Side-chain swaps in a nanobody designed against a Phyllobacteriaceae cupin domain-containing protein

Target cupin sequence: MPMILSRSDQKPSPGGTVLFEGGEHGAPVSLFLIDTAKGEGPGLHRHPYPEMWVIHEGAARFVVGDDEHIAGPGDLVLVEACIWHGFKSIGDVRLKATCIHSNGCVIQEFKANLQD

Starting nanobody (VHH) sequence: QVQLQESGGGLVQAGGSLRLSCAASGRPISGYAMGWFRQAPGKEREFVAAISWSGRITNYADSVKGRFTISRDNAKNTVYLQMNSLKPEDTAVYYCAADELSPYSEDYDYWGQGTQVTVSS

Backbone model:
């Protein structure tokens, strides 16, 4: 029997983003269903695996290493493993995107939390 | 939760130099872009200089290019603004700011309380 997680059964974070860790269900990927208000987004963080984005609505300013890029609807974003990155919602409407992590559970490290 | 405290302001004659310091506490600045802004009486706060989290990217307002230098010392958790060839129009309260992501942010996340710089003619 296929697993279907209906939208009404999904449990968003306070900011609206839903996390699905596929490892709990035998899948080797995890998903963030991004739903982020203008001006919001995480600071610099990294993962020991690559992540890919599909932008559905709105616009995001991505910082990847020292580079900055704006991505909008239909754009694909690839962030390689171990590269410091972050994003901020900058459009006039909420940023809606799918972020795919190449791992069954989320592993992340925030740069602001590291001690020197 | 980074907390910022500026120092090094004061009175200086035109043509002189000052170095502003911004001491951070609570969190290491290594994860932050850092910036300096200033506000003169009766004017809006304006961008002065910024430096990326890595230190590799710096950006300056046109009015200060070639005279001011931003730098960071992550081991001391401190950001500096070296101000040379000061002019009376540089008179302002100078604010240090930190952003969790970008030196190009329109609105930085954390702010210091400011230090007064006065340049006499």
């Amino acid at each position: 029997m296929p697993m279907i997680l209906s939208r009404s059964d999904q449990k968003p974070s306070p900011g609206g983003t839903v996390l699905f860790e596929g490892g709990e269900h035998g899948a080797p990927v995890s998903l963030f269903l991004i739903d982020t208000a203008k001006g919001e987004g995480p600071g610099l963080h990294r993962h020991p695996y690559p992540e890919m984005w599909v932008i559905h609505e709105g616009a995001a300013r991505f910082v990847v290493g020292d580079d900055e890029h704006i991505a909008g609807p239909g754009d694909l974003v690839l962030v390689e493993a171990c590269i410091w990155h972050g994003f901020k919602s900058i459009g006039d409407v909420r940023l809606k995107a799918t972020c795919i992590h190449s791992n069954g559970c989320v592993i992340q490290e925030f740069k602001a939390n590291l001690q020197d | 939760q980074v907390q910022l405290q500026e120092s090094g302001g004061g009175l200086v004659q035109a043509g002189g130099s000052l170095r502003l310091s911004c001491a951070a506490s609570g969190r290491p600045i290594s994860g932050y872009a850092m910036g300096w802004f200033r506000q003169a009486p009766g004017k809006e706060r304006e961008f002065v200089a910024a430096i990326s989290w890595s230190g590799r990217i710096t950006n300056y307002a046109d009015s200060v290019k070639g005279r001011f230098t931003i730098s960071r010392d992550n081991a001391k958790n401190t950001v500096y603004l070296q101000m040379n060839s000061l002019k009376p129009e540089d008179t302002a309260v100078y604010y240090c700011a930190a952003d969790e992501l970008s030196p190009y942010s329109e609105d930085y996340d954390y702010w210091g309380q400011g230090t007064q710089v006065t340049v006499s003619s």

The target site comprised strand residues (Arg61, Val63, Asp67, Glu68 and Gly86 to Lys88), loop residues (Gly41 to Leu44, Gly65, Asp66, Trp84, Leu114 and Asp116) and a helical stretch (Lys111 to Asn113). All structures and binding outcomes described here were computed, and none came from an experiment. Numbering ran sequentially along each chain, without an antibody scheme, and every swap was in the binder. The starting design, which could not be placed reliably on the target, was the first running best.

The CDR2 mutant p.Trp53Lys/p.Ile57Leu had reduced predicted binding. It traded an aromatic ring for a flexible cation and moved an aliphatic branch. Like its parent, it lacked a dependable pose, so contacts could not explain the decline.

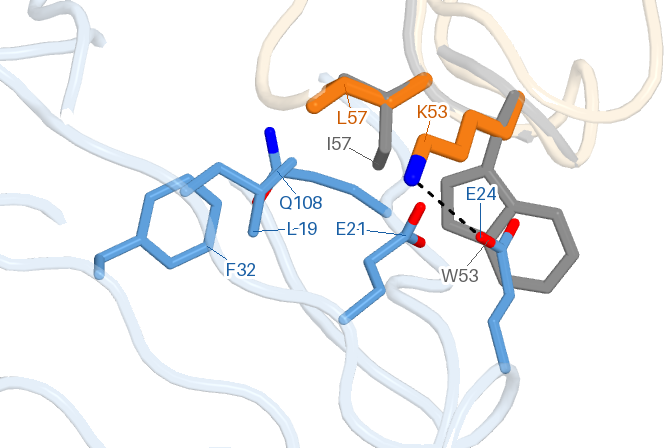
Swaps p.Trp53Lys/p.Ile57Leu near target Leu19, Glu21 and Phe32, with the old binder laid onto the new pose, old side chains gray, new ones orange and target residues blue. These views use one predicted model apiece and draw its polar contacts as dashes; the text goes by what most predictions agree on, which may be fewer bonds.

With p.Leu101Thr in CDR3, predicted binding was reduced. Threonine offered less nonpolar surface than leucine, but neither could be located on the target with confidence.

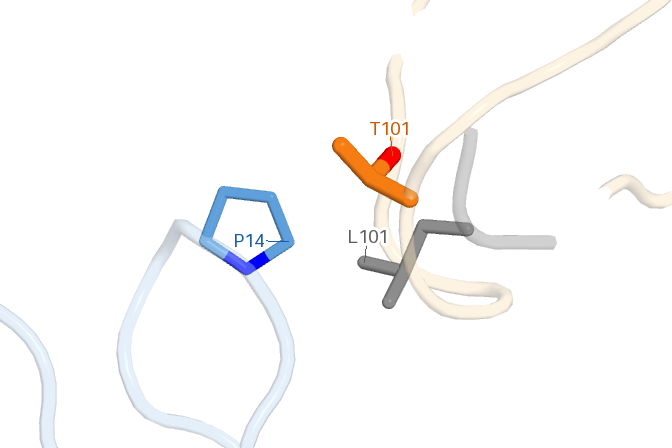
Swap p.Leu101Thr near target Pro14, with the old binder laid onto the new pose.

The swaps p.Arg27Trp/p.Arg56His also weakened predicted binding. They replaced positively charged side chains in CDR1 and CDR2 with rings, and the placement stayed uncertain.

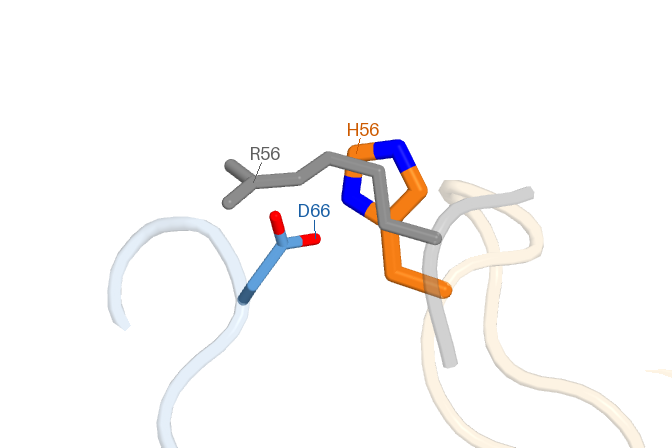
Swap p.Arg56His beside target Asp66.

For p.Ser54Val/p.Leu101Gln, the modelled interface deteriorated. CDR2 lost a hydroxyl and CDR3 gained a polar amide, without a credible pose emerging.

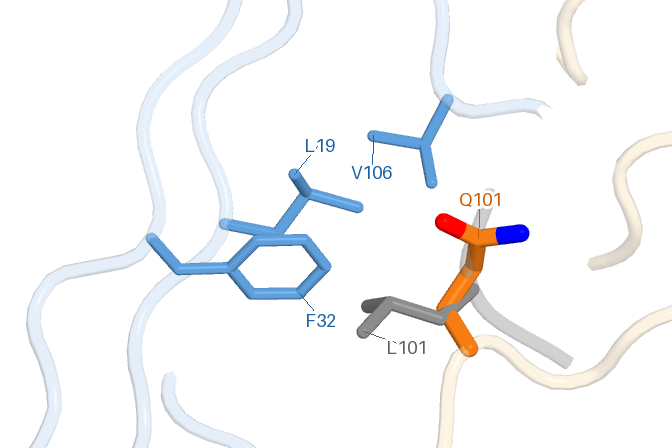
Swap p.Leu101Gln near target Leu19, Phe32 and Val106, with the old binder laid onto the new pose.

Mutant p.Tyr32Leu/p.Ser54Arg was predicted to bind less well. It removed a CDR1 aromatic ring and put a long cation into CDR2, but no reliable contacts showed which mattered.

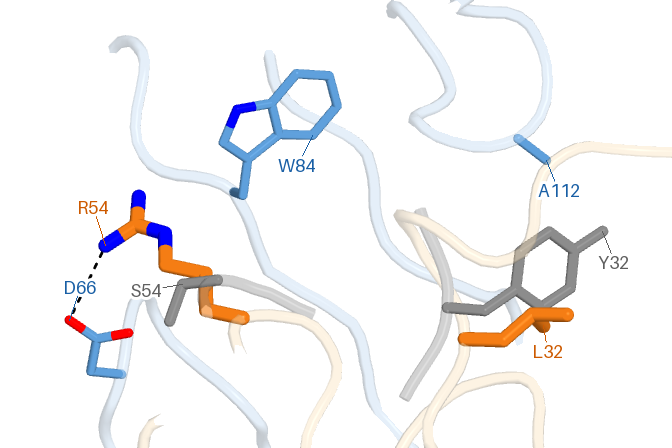
Swaps p.Tyr32Leu/p.Ser54Arg with target Asp66, Trp84 and Ala112.

After p.Trp53Tyr/p.Glu100Gly, predicted binding fell. The CDR2 ring became smaller and CDR3 lost an acidic side chain, while the binder's orientation remained unresolved.

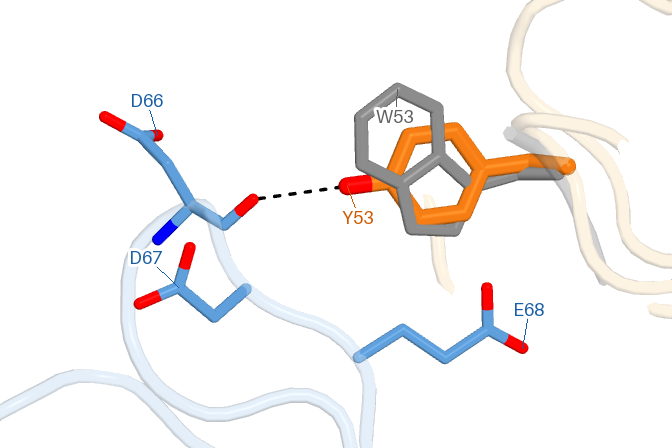
Swap p.Trp53Tyr near target Asp66, Asp67 and Glu68, with the old binder laid onto the new pose.

The pair p.Pro28Met/p.Leu101Asn reduced predicted binding. Removing proline could have loosened CDR1, and asparagine made CDR3 more polar, but the model was too uncertain to assign a cause.

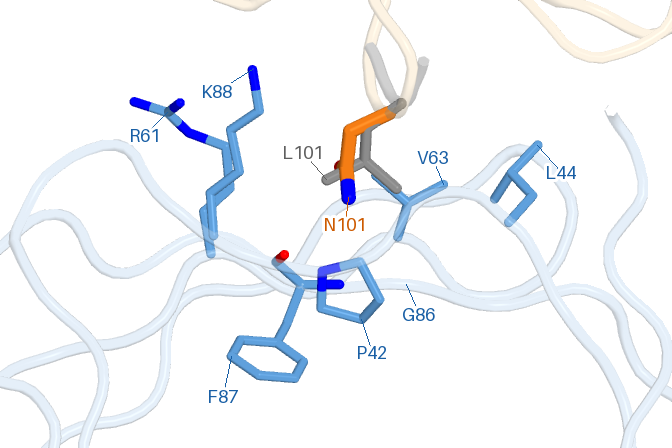
Swap p.Leu101Asn among target Leu44, Val63, Phe87 and Lys88.

Under p.Ser52Gly/p.Ser105Asn, the modelled interface worsened. A CDR2 hydroxyl was deleted and a CDR3 hydroxyl gave way to a larger amide, again with no trustworthy placement.

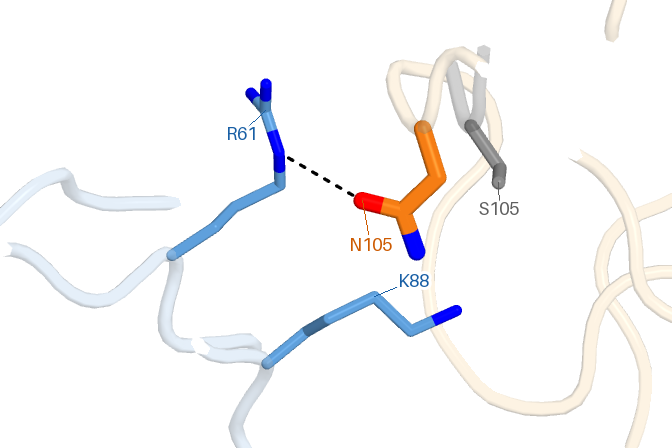
Swap p.Ser105Asn near target Arg61 and Lys88.

The single swap p.Leu101Gly lowered predicted binding. Glycine removed the side chain and allowed more backbone freedom, and the binder still found no settled position.

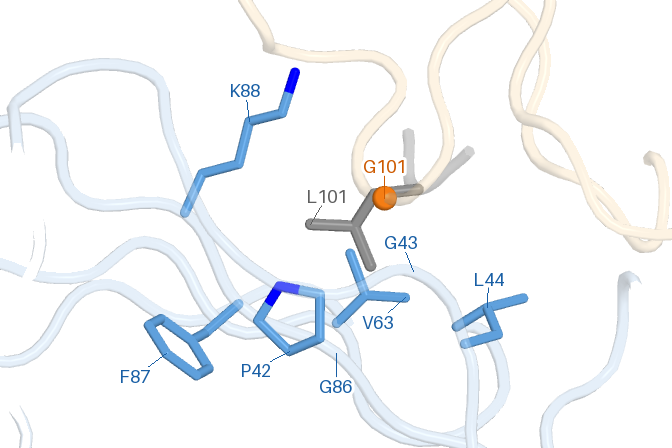
Swap p.Leu101Gly among target Leu44, Val63 and Phe87.

In mutant p.Leu101Phe/p.Tyr104Lys, predicted binding was reduced. CDR3 gained a ring at one position and exchanged a ring for a positive charge at another, leaving the pose in doubt.

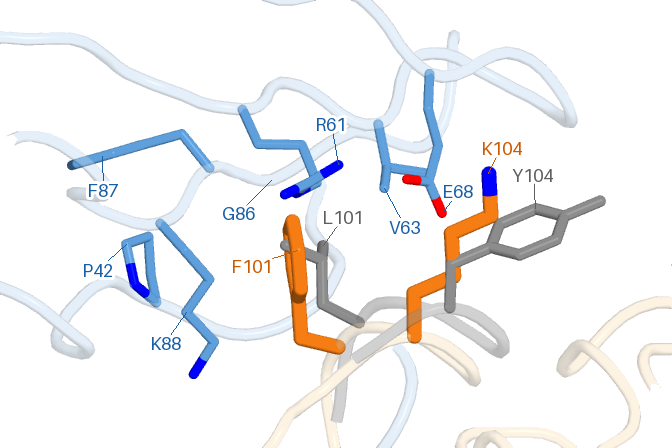
Swaps p.Leu101Phe/p.Tyr104Lys with target Arg61, Val63, Glu68 and Phe87.

With p.Leu101Tyr, the modelled interface deteriorated, and no reliable pose appeared. Threonine, glycine and tyrosine had each now done worse than leucine as single swaps, suggesting a preference for a medium aliphatic side chain. None of the mutants so far was kept.

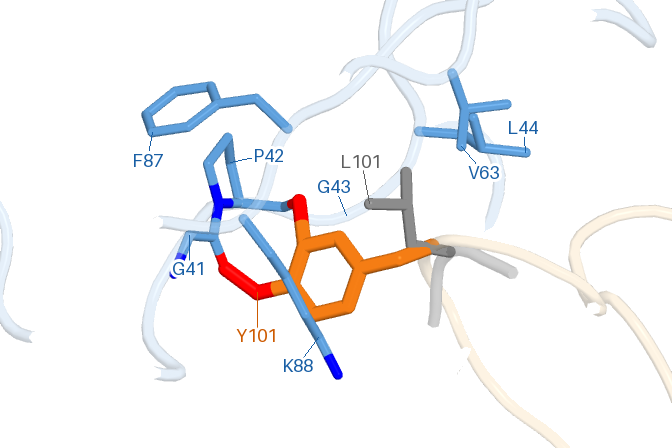
Swap p.Leu101Tyr among target Gly43, Leu44, Val63 and Phe87.

Mutant p.Gly31Ala/p.Glu100Asp greatly improved predicted binding and became the running best. The binder now took a defined pose, in which Ala31 of CDR1 rested against target Lys111 and Ala112. In CDR3, Asp100 lay against target Gly43, shared a backbone-to-backbone hydrogen bond with Leu44 and formed a salt bridge with Lys88. The added methyl may have supplied nonpolar contact and steadied its loop, while the shorter acid may have fitted better beside the target backbone. Their contributions could not be separated.

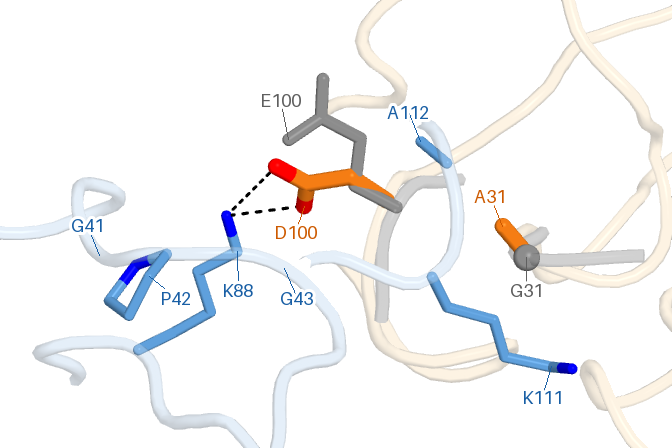
Swaps p.Gly31Ala/p.Glu100Asp with target Gly43, Lys88, Lys111 and Ala112.

The swaps p.Ser54Gly/p.Asp100Gln improved predicted binding, and both were carried forward. Binder Ser54 had hydrogen-bonded to target Asp66, and Gly54 did so through its backbone. Binder Ser52 and the Gly55 backbone gained hydrogen bonds to the same aspartate, and Trp53 settled against it, although Arg56 lost its salt bridge there. Glycine plausibly let the CDR2 turn close around the acid.

Binder Gln100 stayed against target Gly43 and hydrogen-bonded to the Gly41 backbone, giving up the bonds that Asp100 had made to Leu44 and Lys88. Binder Leu101 also lost its packing against target Gly43 and Leu44. A salt bridge from position 100 thus seemed dispensable, though neither swap could be credited alone.

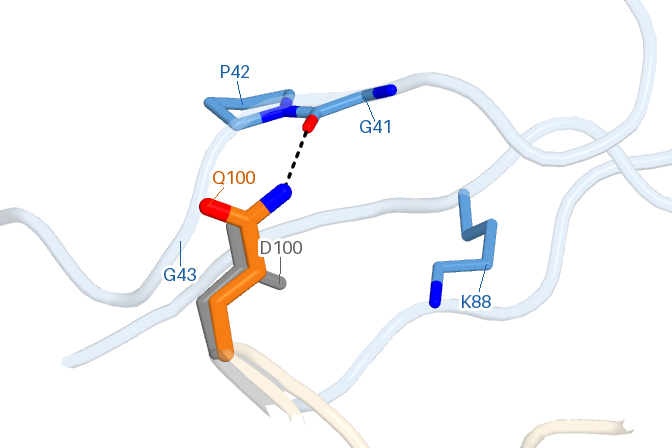
Swap p.Asp100Gln with target Gly41, Pro42, Gly43 and Lys88.

For p.Ala31Gly/p.Gln100Glu, predicted binding was sharply reduced, and the running best stood. Both positions had reverted to their starting residues. Where Ala31 had nestled against target Lys111 and Ala112, Gly31 only grazed Leu44 and Lys111. Binder Glu100 merely brushed target Gly43 and Leu44, and the bond to Gly41 was gone. A charged glutamate, unlike glutamine, has no side-chain hydrogen to donate to a backbone carbonyl, so that difference, the missing methyl or both may have been responsible.

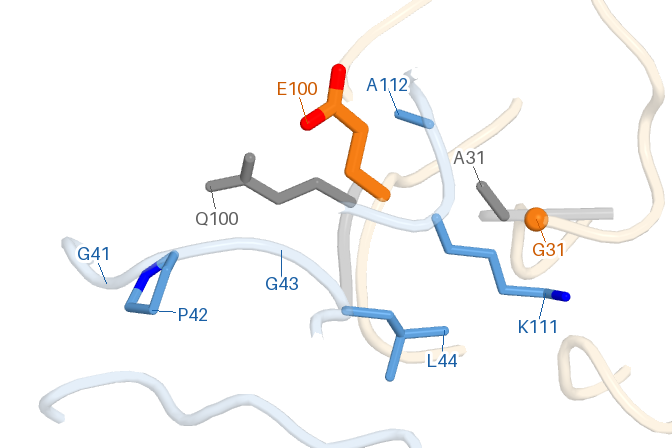
Swaps p.Ala31Gly/p.Gln100Glu with target Gly41, Gly43, Leu44, Lys111 and Ala112.

With p.Arg56Asp/p.Pro103His, the modelled interface deteriorated severely, and the mutant was discarded. Binder Arg56 had lain against target Asp66, bonded to it through the backbone and formed a salt bridge with Asp67, whereas Pro103 had scarcely reached Glu68. The mutant adopted another pose, with Asp56 paired to target Arg46 and His103 against target Phe32, Ile34 and Trp53. Repulsion between the new aspartate and the target's acidic patch was a likely cause, although the histidine could have contributed.

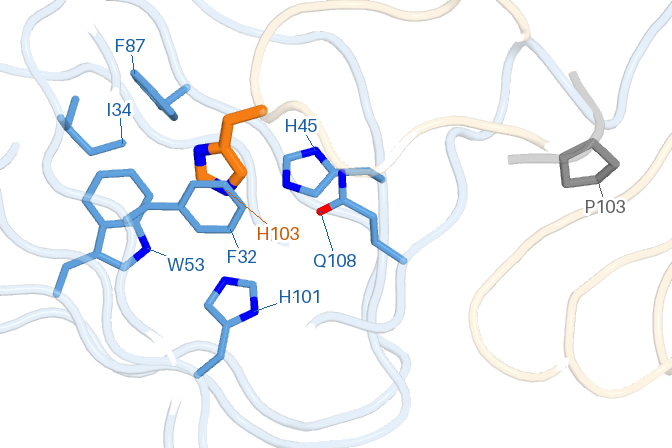
Swap p.Pro103His near target Phe32, Ile34 and Trp53, with the old binder laid onto the new pose.

The swap p.Pro103Ile improved predicted binding and joined the running best. In place of proline's marginal contact, Ile103 made a backbone hydrogen bond to target Glu68. Proline lacks a backbone amide hydrogen, so replacing it probably supplied the donor. New packing also appeared between binder Ile57 and target Asp67, binder Leu101 and target Leu44, and binder Tyr104 and target Arg61. Histidine had offered the same backbone donor, but its pairing with Asp56 prevented a fair comparison.

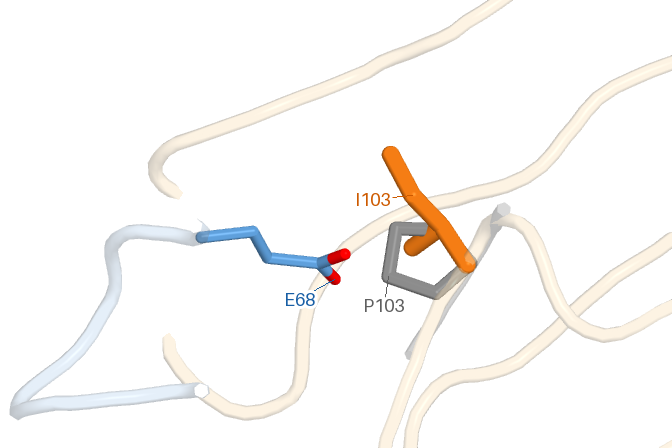
Swap p.Pro103Ile beside target Glu68.

Mutant p.Ser30Phe/p.Ser102Pro showed a large drop in predicted binding and was not retained. Binder Ser30 in CDR1 had hydrogen-bonded to target Asp116, and Ser102 in CDR3 to target Glu68. After the swaps, the binder could no longer be placed reliably. Neither phenylalanine nor proline could replace a hydroxyl donor, and the added bulk or backbone constraint may have compounded the loss.

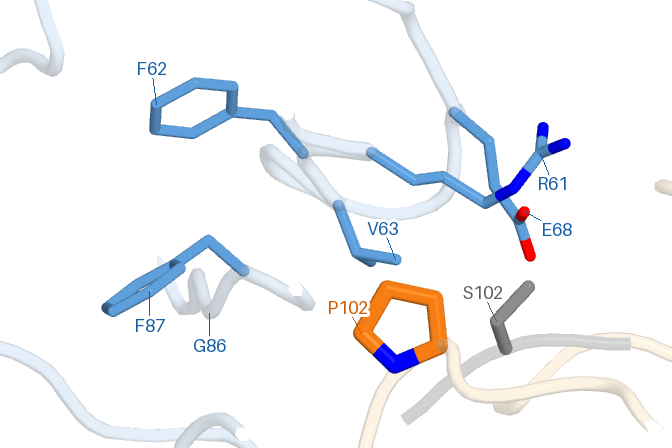
Swap p.Ser102Pro near target Arg61, Val63 and Glu68, with the mutant laid onto the earlier design's pose.

The best design overall was p.Gly31Ala/p.Ser54Gly/p.Glu100Gln/p.Pro103Ile, with a confidently modelled interface and far better predicted binding than the start.

Final nanobody sequence: QVQLQESGGGLVQAGGSLRLSCAASGRPISAYAMGWFRQAPGKEREFVAAISWGGRITNYADSVKGRFTISRDNAKNTVYLQMNSLKPEDTAVYYCAADQLSIYSEDYDYWGQGTQVTVSS

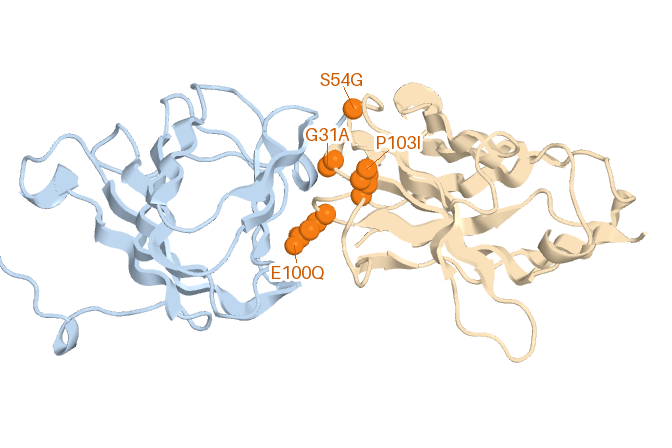
The whole final complex, with the target pale blue, the binder pale orange and side chains that differ from the start as orange spheres.

The predictions favored hydrogen-bond donors facing the target's acids. Target Asp66 was held by binder Ser52 and the backbone of Gly54, Gly55 and Arg56, while the positive side chain of Arg56 paired with Asp67. Target Glu68 was met by binder Ser102 and the Ile103 backbone, and target Asp116 by binder Ser30. Target Lys88 took an acid and a hydroxyl, from binder Asp99 and Ser105, and the neutral amide of binder Gln100 suited the loop at target Gly41 and Gly43.

For packing, the models favored an aliphatic Leu101 against target Gly43, Leu44, Val63 and Gly86 to Lys88, and a small Ala31 against target Lys111 and Ala112. Binder Trp53 provided a broad ring against target Leu44, Gly65, Asp66, Trp84 and Lys111, and binder Tyr104 lay against target Arg61 and Glu68. The predictions argued against proline at binder position 103 and against threonine, glycine or tyrosine at 101, the latter tested only in the starting design. On the weaker evidence of paired swaps, they also disfavored an acid at 56, glycine at 31 with glutamate at 100, and loss of the serines at 30 and 102.